# Side-chain replacements in a minibinder against 2-amino-4-hydroxy-6-hydroxymethyldihydropteridine pyrophosphokinase

The target was 2-amino-4-hydroxy-6-hydroxymethyldihydropteridine pyrophosphokinase from Gammaproteobacteria.

Target sequence: MQEGIYIGLGSNLDQPIQQILTAINHLRQSRELRIEAVSGLYRTPPMGPKNQADYINAVVKLSTDLSPQQLLTFLQTKENEQARTRNSGHWGPRTLDLDLLIYGDQLINTLQLTVPHIGIANRAFVLYPLQDISTHLHIPTLGLVSDLIAQLQEPKPEMIDTLKHNV

Starting binder: MIIFEPDATEKQKREAREKIKLLIEELRAVKKRGGTEEEYDSLGAVYRTLAPYLKNPEYLEKILEEVLKEN

Here is the predicted structure of the unmutated complex.
């Protein structure tokens, strides 16, 4: 199995905390994946239209035999299975986002997949959950998560569920 | 016109501009060959990774919708 793989989870629609918890359970039950750690849940106020709900984010660490592209396809299938109630077209928001953040030491830059994830370097809602479950994580080309967090200009998002910090 | 969020780094802007161009090109190609729902969903995922870097993501969305309407 390939190790050092991190998935970002996000939701701000249709009971976002429950969406994240449901997604985590589905990942735990998947035969293709071995879940190694789950971060706490973090709440962030919306940045766009003021009538949006708060965003809820988490990160999971896992190992798998799936290649990066196979894992991306697997995650998209899980999103589609859970994101069933909106007719927003291909460009609209979804009830659940599952993002491949880090895949070991690999560097990938295709249209469909950027690894490490393009947004990872300067987003608190990604970096703080990463630090939760990998305190000394070094992200390829970007350096230590602790150094990236020190460079942030936004506040730490509110942690709302510490029961997911089981190791 | 694509307008980036102020906190996007120069590296992120450069990568996003390149991916936006490739996204539009691939959408045209997928449409021309009668693409599958899976192919369109994959391009939707690309759009969603780019949208957080844009002050005006609806402008890009409008461009993509216009591509879908071309004959």
């Amino acid at each position: 199995m390939q190790e050092g793989i991190y998935i970002g989870l996000g939701s701000n629609l249709d009971q976002p905390i429950q969406q994240i918890l449901t997604a985590i359970n589905h990942l735990r039950q998947s035969r293709e994946l071995r879940i190694e750690a789950v971060s706490g849940l973090y709440r962030t106020p919306p940045m766009g239209p003021k009538n949006q709900a708060d965003y809820i984010n988490a990160v999971v660490k896992l190992s798998t035999d799936l290649s990066p592209q196979q894992l991306l396809t697997f995650l998209q299938t899980k999103e589609n299975e859970q994101a069933r109630t909106r007719n927003s077209g291909h460009w609209g928001p979804r009830t659940l986002d599952l993002d491949l953040l880090i895949y070991g030491d690999q560097l990938i830059n295709t249209l469909q997949l950027t690894v490490p994830h393009i947004g990872i370097a300067n987003r608190a809602f990604v970096l703080y959950p990463l630090q939760d479950i990998s305190t000394h994580l070094h992200i390829p080309t970007l350096g230590l998560v602790s150094d990236l967090i020190a460079q942030l200009q936004e506040p730490k998002p509110e942690m709302i569920d510490t029961l997911k910090h089981n190791v | 016109m694509i307008i980036f969020e102020p906190d996007a780094t120069e590296k992120q802007k450069r990568e996003a501009r390149e991916k936006i161009k490739l996204l539009i090109e691939e959408l045209r190609a997928v449409k021309k060959r009668g693409g599958t729902e899976e192919e369109y969903d994959s391009l939707g995922a690309v759009y969603r990774t780019l949208a957080p870097y844009l002050k005006n993501p609806e402008y890009l969305e409008k461009i993509l919708e216009e591509v879908l309407k071309e004959n």

All structures and effects on binding came from computational prediction, and none was measured.

## Leu22Ile, Glu37Met and Arg48Gln

With Leu22Ile, Glu37Met and Arg48Gln, the binder was predicted to hold the target far less firmly than the starting design, which remained the reference (the best design so far). In helix 2 of the binder, Glu37 had rested against target His90, and Arg48 had hydrogen-bonded to the His90 backbone. Leu22 had only grazed target Leu111. The variant could not be placed reliably, leaving the cause unresolved.

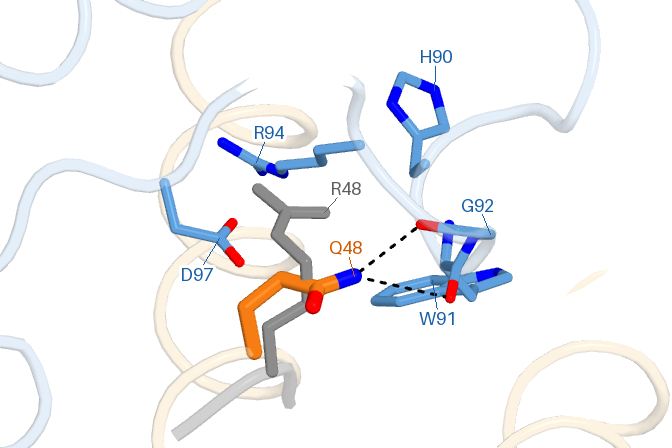
Arg48Gln with target His90, Trp91 and Arg94, showing the old side chain in gray, the new in orange and target residues in blue. Throughout, dashed lines are the polar contacts of just the one model drawn; only those that persist from model to model count as bonds in the text.

## Glu37Asp and Leu64Val

Glu37Asp and Leu64Val yielded a predicted grip about as firm as that of the reference, which was kept. The shorter side chains still reached target His90 and Trp91, respectively. Binder Glu61 and Glu65 lost contact with Trp91, while Arg48 gained a hydrogen bond to the target's Gly92 backbone.

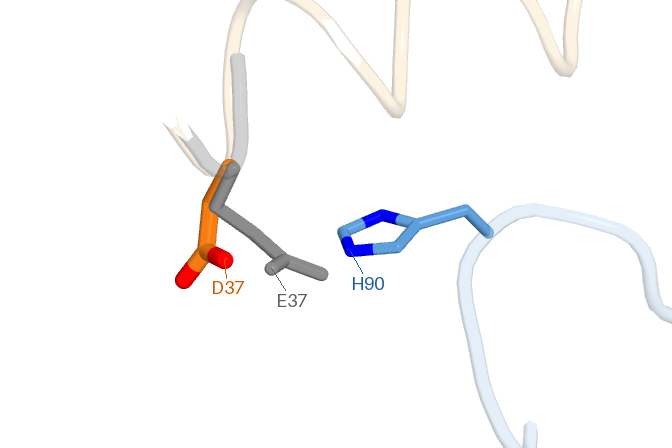
Glu37Asp with target His90.

## Leu23Val and Leu68Phe

Predicted binding by the Leu23Val/Leu68Phe variant trailed that of the reference. Position 23 stayed marginal to target Leu111, while Phe68 in helix 3 touched target His90 as well as Trp91. These contacts did not explain the decline, and neither replacement was retained.

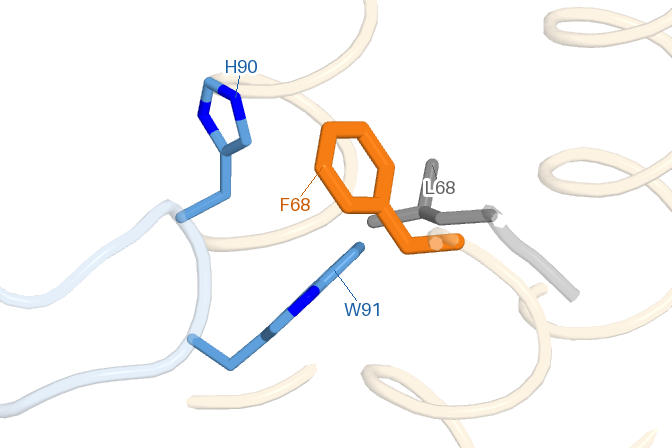
Leu68Phe with target His90 and Trp91.

## Asp7Tyr, Ala45Asp and Tyr53Leu

With Asp7Tyr, Ala45Asp and Tyr53Leu, the binder was predicted to hold more firmly and became the reference. Asp45 in helix 2 gained a hydrogen bond to target Gln76 and a salt bridge to Arg94, despite the like charge of nearby Glu79. Loop residue 7 kept its backbone hydrogen bond to target Asn122 but lost its salt bridge to Arg123. Leu53 still lay against target Ile118, without tyrosine's hydrogen bonding to the target backbone. The gains at Asp45 may have outweighed these losses, although this step did not separate them.

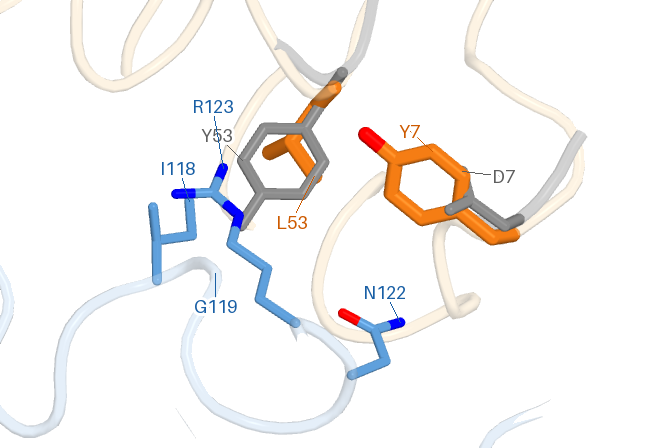
Tyr53Leu and Asp7Tyr with target Ile118, Gly119, Asn122 and Arg123.

## Ala16Ile and Glu26Met

Ala16Ile and Glu26Met gave a far weaker modelled grip and were discarded. Both helix 1 positions kept their contacts, but binder Tyr7 and Gln12 lost hydrogen bonds to target Asn122 and the Ile118 backbone, respectively. The bulkier Ile16 may have shifted this end of the binder.

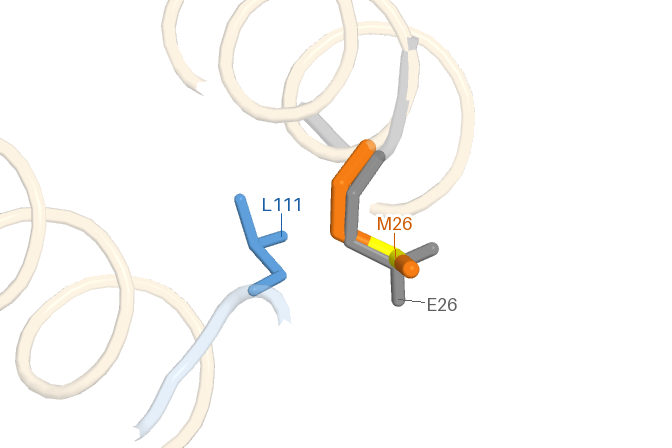
Glu26Met with target Leu111.

## Glu37Arg, Arg48Asn and Leu68Lys

Computed binding by the Glu37Arg/Arg48Asn/Leu68Lys variant fell far behind the reference, which stood. Arg37 stayed peripheral, and Lys68 still met target Trp91. Asn48 lost arginine's hydrogen bonds to the target backbone at His90 and Gly92 and scarcely reached Arg94, suggesting that it was too short.

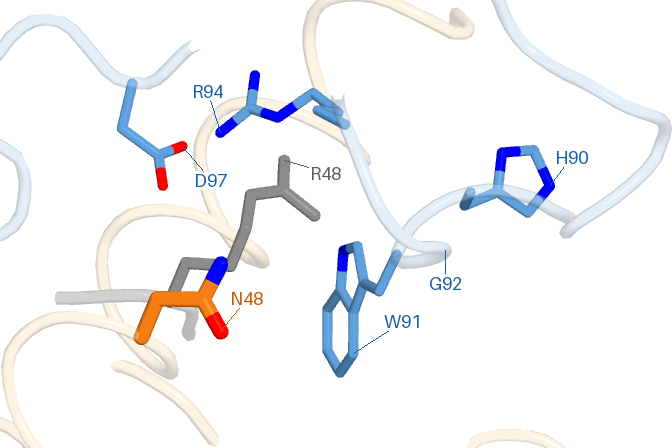
Arg48Asn with target His90, Gly92 and Arg94.

## Lys19Arg and Val46Ala

With Lys19Arg and Val46Ala, the predicted hold was far weaker, and the reference was unchanged. Lys19 had hydrogen-bonded to target Asn109, Thr114 and the Thr110 backbone, while Val46 had covered Leu111. No dependable binding arrangement emerged. Arginine may have fitted the polar site poorly, or alanine may have left a nonpolar gap.

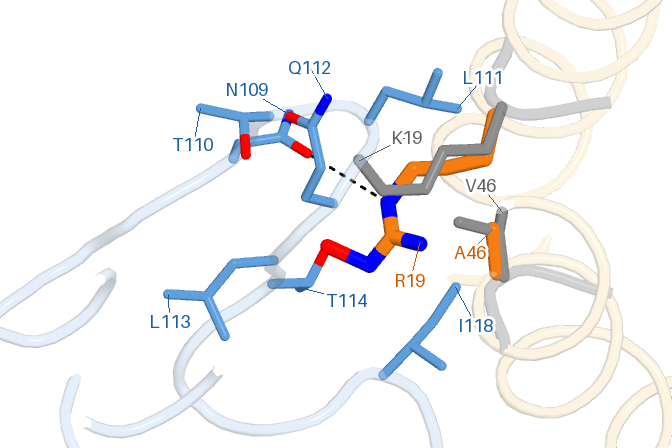
Lys19Arg and Val46Ala with target Asn109, Thr110, Leu111 and Thr114.

## Leu23Tyr and Arg48Glu

Leu23Tyr and Arg48Glu produced a binder expected to grip far less firmly, and both were dropped. Its position on the target was uncertain. Tyrosine added bulk near target Leu111, while glutamate removed arginine's hydrogen-bond donors and reversed the charge near target Asp97 and Asp99.

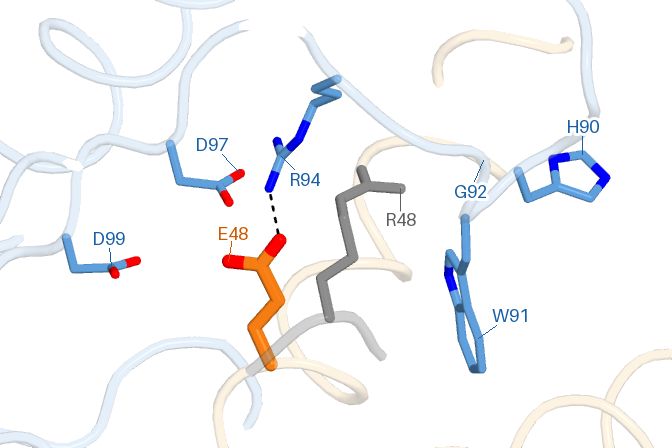
Arg48Glu with target His90, Arg94, Asp97 and Asp99.

## Gly44Tyr and Arg48Glu

Predicted binding by the Gly44Tyr/Arg48Glu variant lagged far behind the reference, which was retained. Tyr44 spread over target Trp91, Gly92 and Pro93, but binder Asp41 lost its hydrogen bond to His90. Glu48 lacked arginine's bonds to the target backbone and sat near target Asp97, where repulsion plausibly contributed.

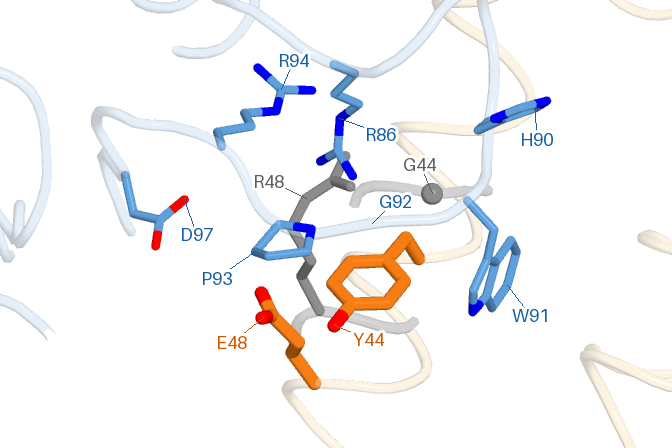
Arg48Glu and Gly44Tyr with target Trp91, Gly92, Pro93 and Asp97.

## Tyr40Asn and Gly44Ile

With Tyr40Asn and Gly44Ile, the modelled hold weakened, so neither was kept. Ile44 pressed against target His90 and Trp91, but Asn40 lost tyrosine's steady contact with His90. Binder Asp41 and Leu43 also lost interactions with this loop, perhaps because isoleucine crowded it.

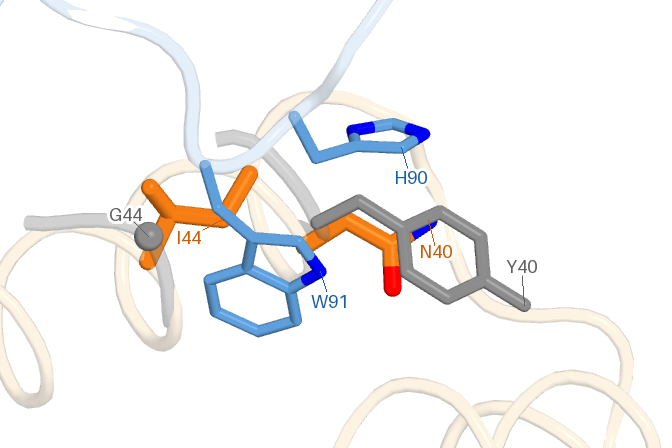
Gly44Ile and Tyr40Asn with target His90 and Trp91.

## Glu15Ile and Thr49Val

Glu15Ile and Thr49Val yielded a firmer predicted grip, and the variant became the reference. Ile15 in helix 1 settled against target Ile118, which glutamate had only brushed. Val49, like threonine, made only light contacts in the same area. More nonpolar surface around Ile118 was a plausible explanation.

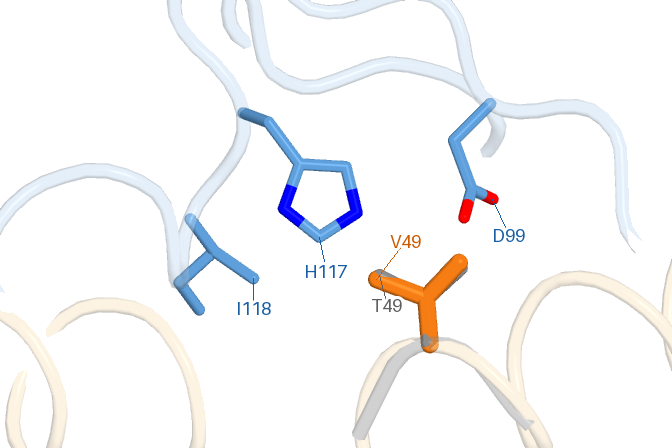
Thr49Val with target Asp99, His117 and Ile118.

## Tyr40Asn and Arg48Glu

Computed binding by the Tyr40Asn/Arg48Glu variant was far below that of the reference, which stayed in place. Asn40 reached target His90 this time, whereas Glu48 only skimmed the loop that arginine had hydrogen-bonded. A new salt bridge from binder Asp45 to target Arg86 apparently did not compensate.

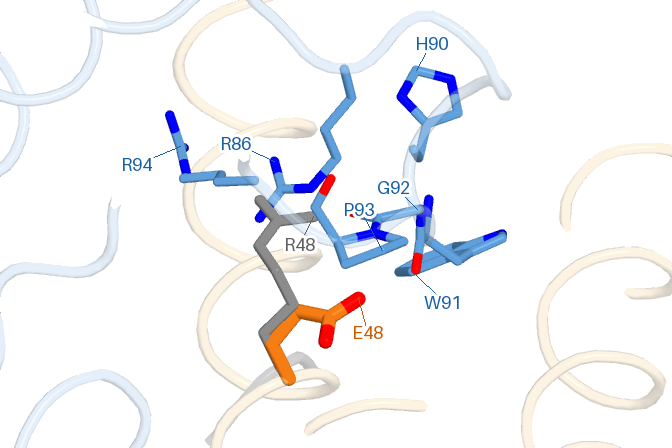
Arg48Glu with target Arg86, His90, Trp91 and Gly92.

## Gly44Ser and Leu53Phe

With Gly44Ser and Leu53Phe, the binder was predicted to hold more firmly and became the reference. The small, polar Ser44 hydrogen-bonded to the target's His90 backbone and touched Trp91. Binder Arg48 exchanged its bonds to that loop for salt bridges to target Asp97 and Asp99. Phe53 covered target Gly119 as well as Ile118. Either replacement could have driven the gain.

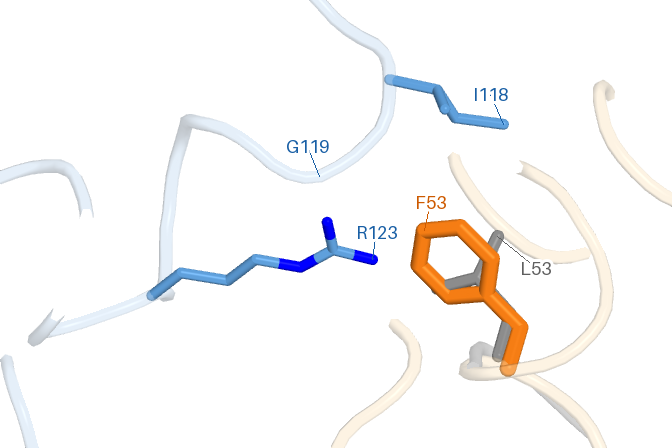
Leu53Phe with target Ile118, Gly119 and Arg123.

## Glu26Gln and Phe53Met

Glu26Gln and Phe53Met gave a looser predicted grip and were not adopted. Gln26 still met target Leu111, but Met53 contacted Ile118 without Gly119, as leucine had. A flat ring may have suited the exposed glycine backbone better.

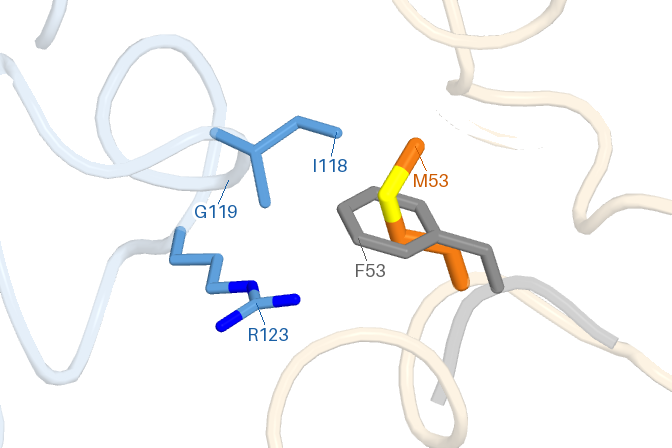
Phe53Met with target Ile118 and Gly119.

## Gln12Leu and Val49Gln

Modelled binding by the Gln12Leu/Val49Gln variant fell far short of the reference, which was kept. Leucine could not reproduce the hydrogen bonds from Gln12 to target Asn122 and the Ile118 backbone, a likely cost. Gln49 gained a bond to the target's Gln112 backbone, but binder Lys19 lost its bond to Asn109, and Tyr7 rearranged.

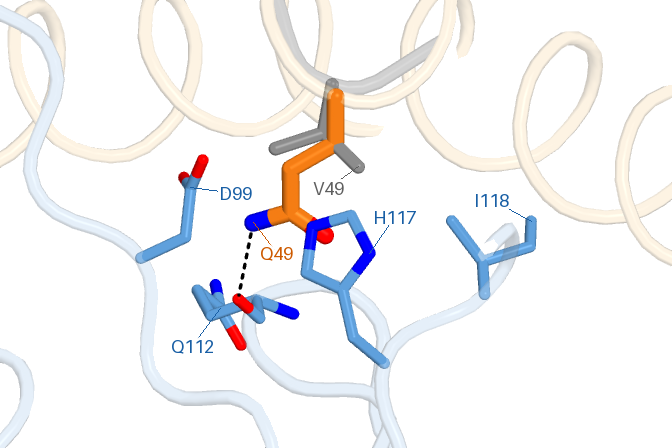
Val49Gln with target Gln112, His117 and Ile118.

## Ala16Ser and Tyr47Ser

With Ala16Ser and Tyr47Ser, the binder was expected to hold far less firmly, and both were discarded. No reliable complex was obtained. Ala16 had been marginal to target Ile118, whereas Tyr47 had lain against Trp91, so losing its ring was the likelier cause.

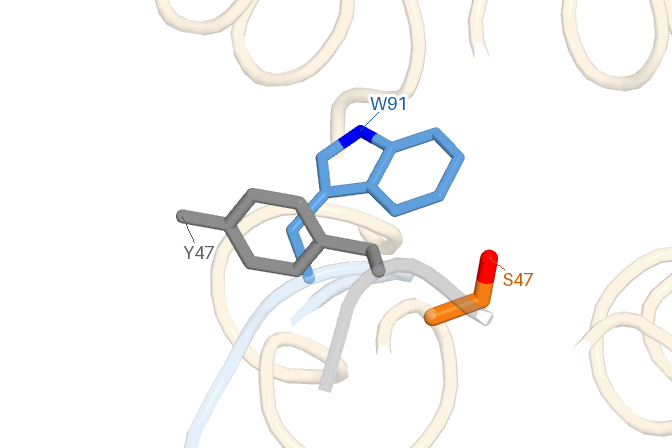
Tyr47Ser with target Trp91, the variant superposed on the reference pose.

## Glu26Ala and Leu43Phe

Glu26Ala and Leu43Phe left the predicted grip about equal to that of the reference, which was retained. Ala26 largely withdrew from target Leu111, while Phe43 made closer contact with Trp91 than leucine had. The effects may have cancelled, or both may have been small.

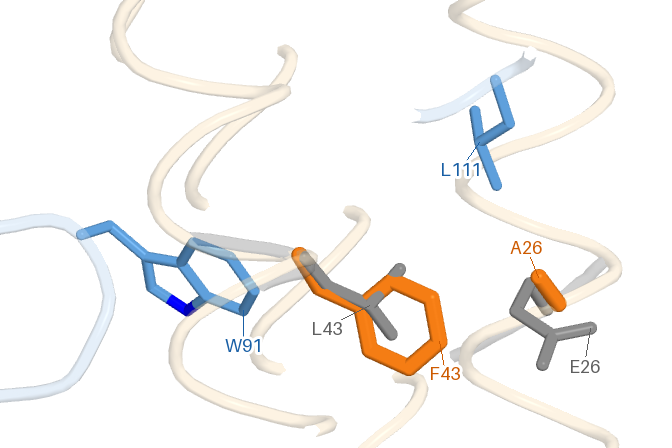
Leu43Phe and Glu26Ala with target Trp91 and Leu111.

## Final design and target preferences

The best design carried Asp7Tyr, Glu15Ile, Gly44Ser, Ala45Asp, Thr49Val and Tyr53Phe. It was predicted to bind far better than the starting design, with a confidently modelled interface.

Final binder: MIIFEPYATEKQKRIAREKIKLLIEELRAVKKRGGTEEEYDSLSDVYRVLAPFLKNPEYLEKILEEVLKEN

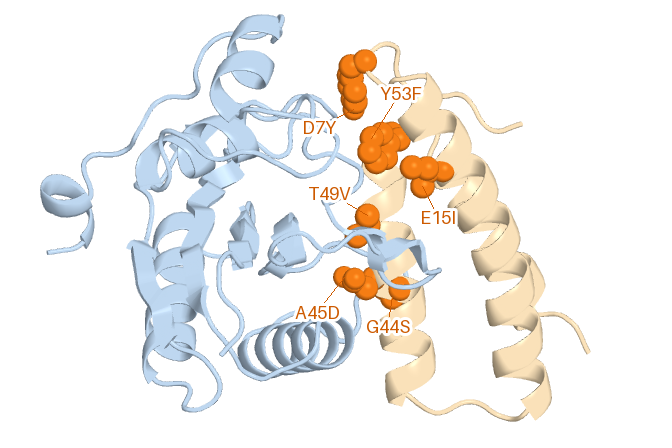
The final complex, with the target in pale blue, the binder in pale orange and side chains that differ from the start as orange spheres.

Because replacements were always combined, preferences at single positions were inferences. The predictions favored nonpolar cover for target Trp91 from binder Tyr47, Leu27, Leu64 and Leu68, and for target Leu111 from Val46. Around target Ile118 and Gly119, they favored nonpolar Ile15 and aromatic Phe53.

The favored polar contacts paired binder Arg48 with target Asp97 and Asp99, Asp45 with target Arg94 and Gln76, and a small Ser44 with the target's His90 backbone. Binder Gln12 supplied hydrogen bonds to target Asn122 and Ile118, and Lys19 to target Asn109, Thr110 and Thr114.

The predictions argued most consistently against replacing Arg48 with a shorter neutral or acidic residue. They also disfavored variants with bulk at position 44, smaller side chains at 40, 46 or 47, or replacements of Gln12, Ala16, Lys19, Leu23 or Leu68.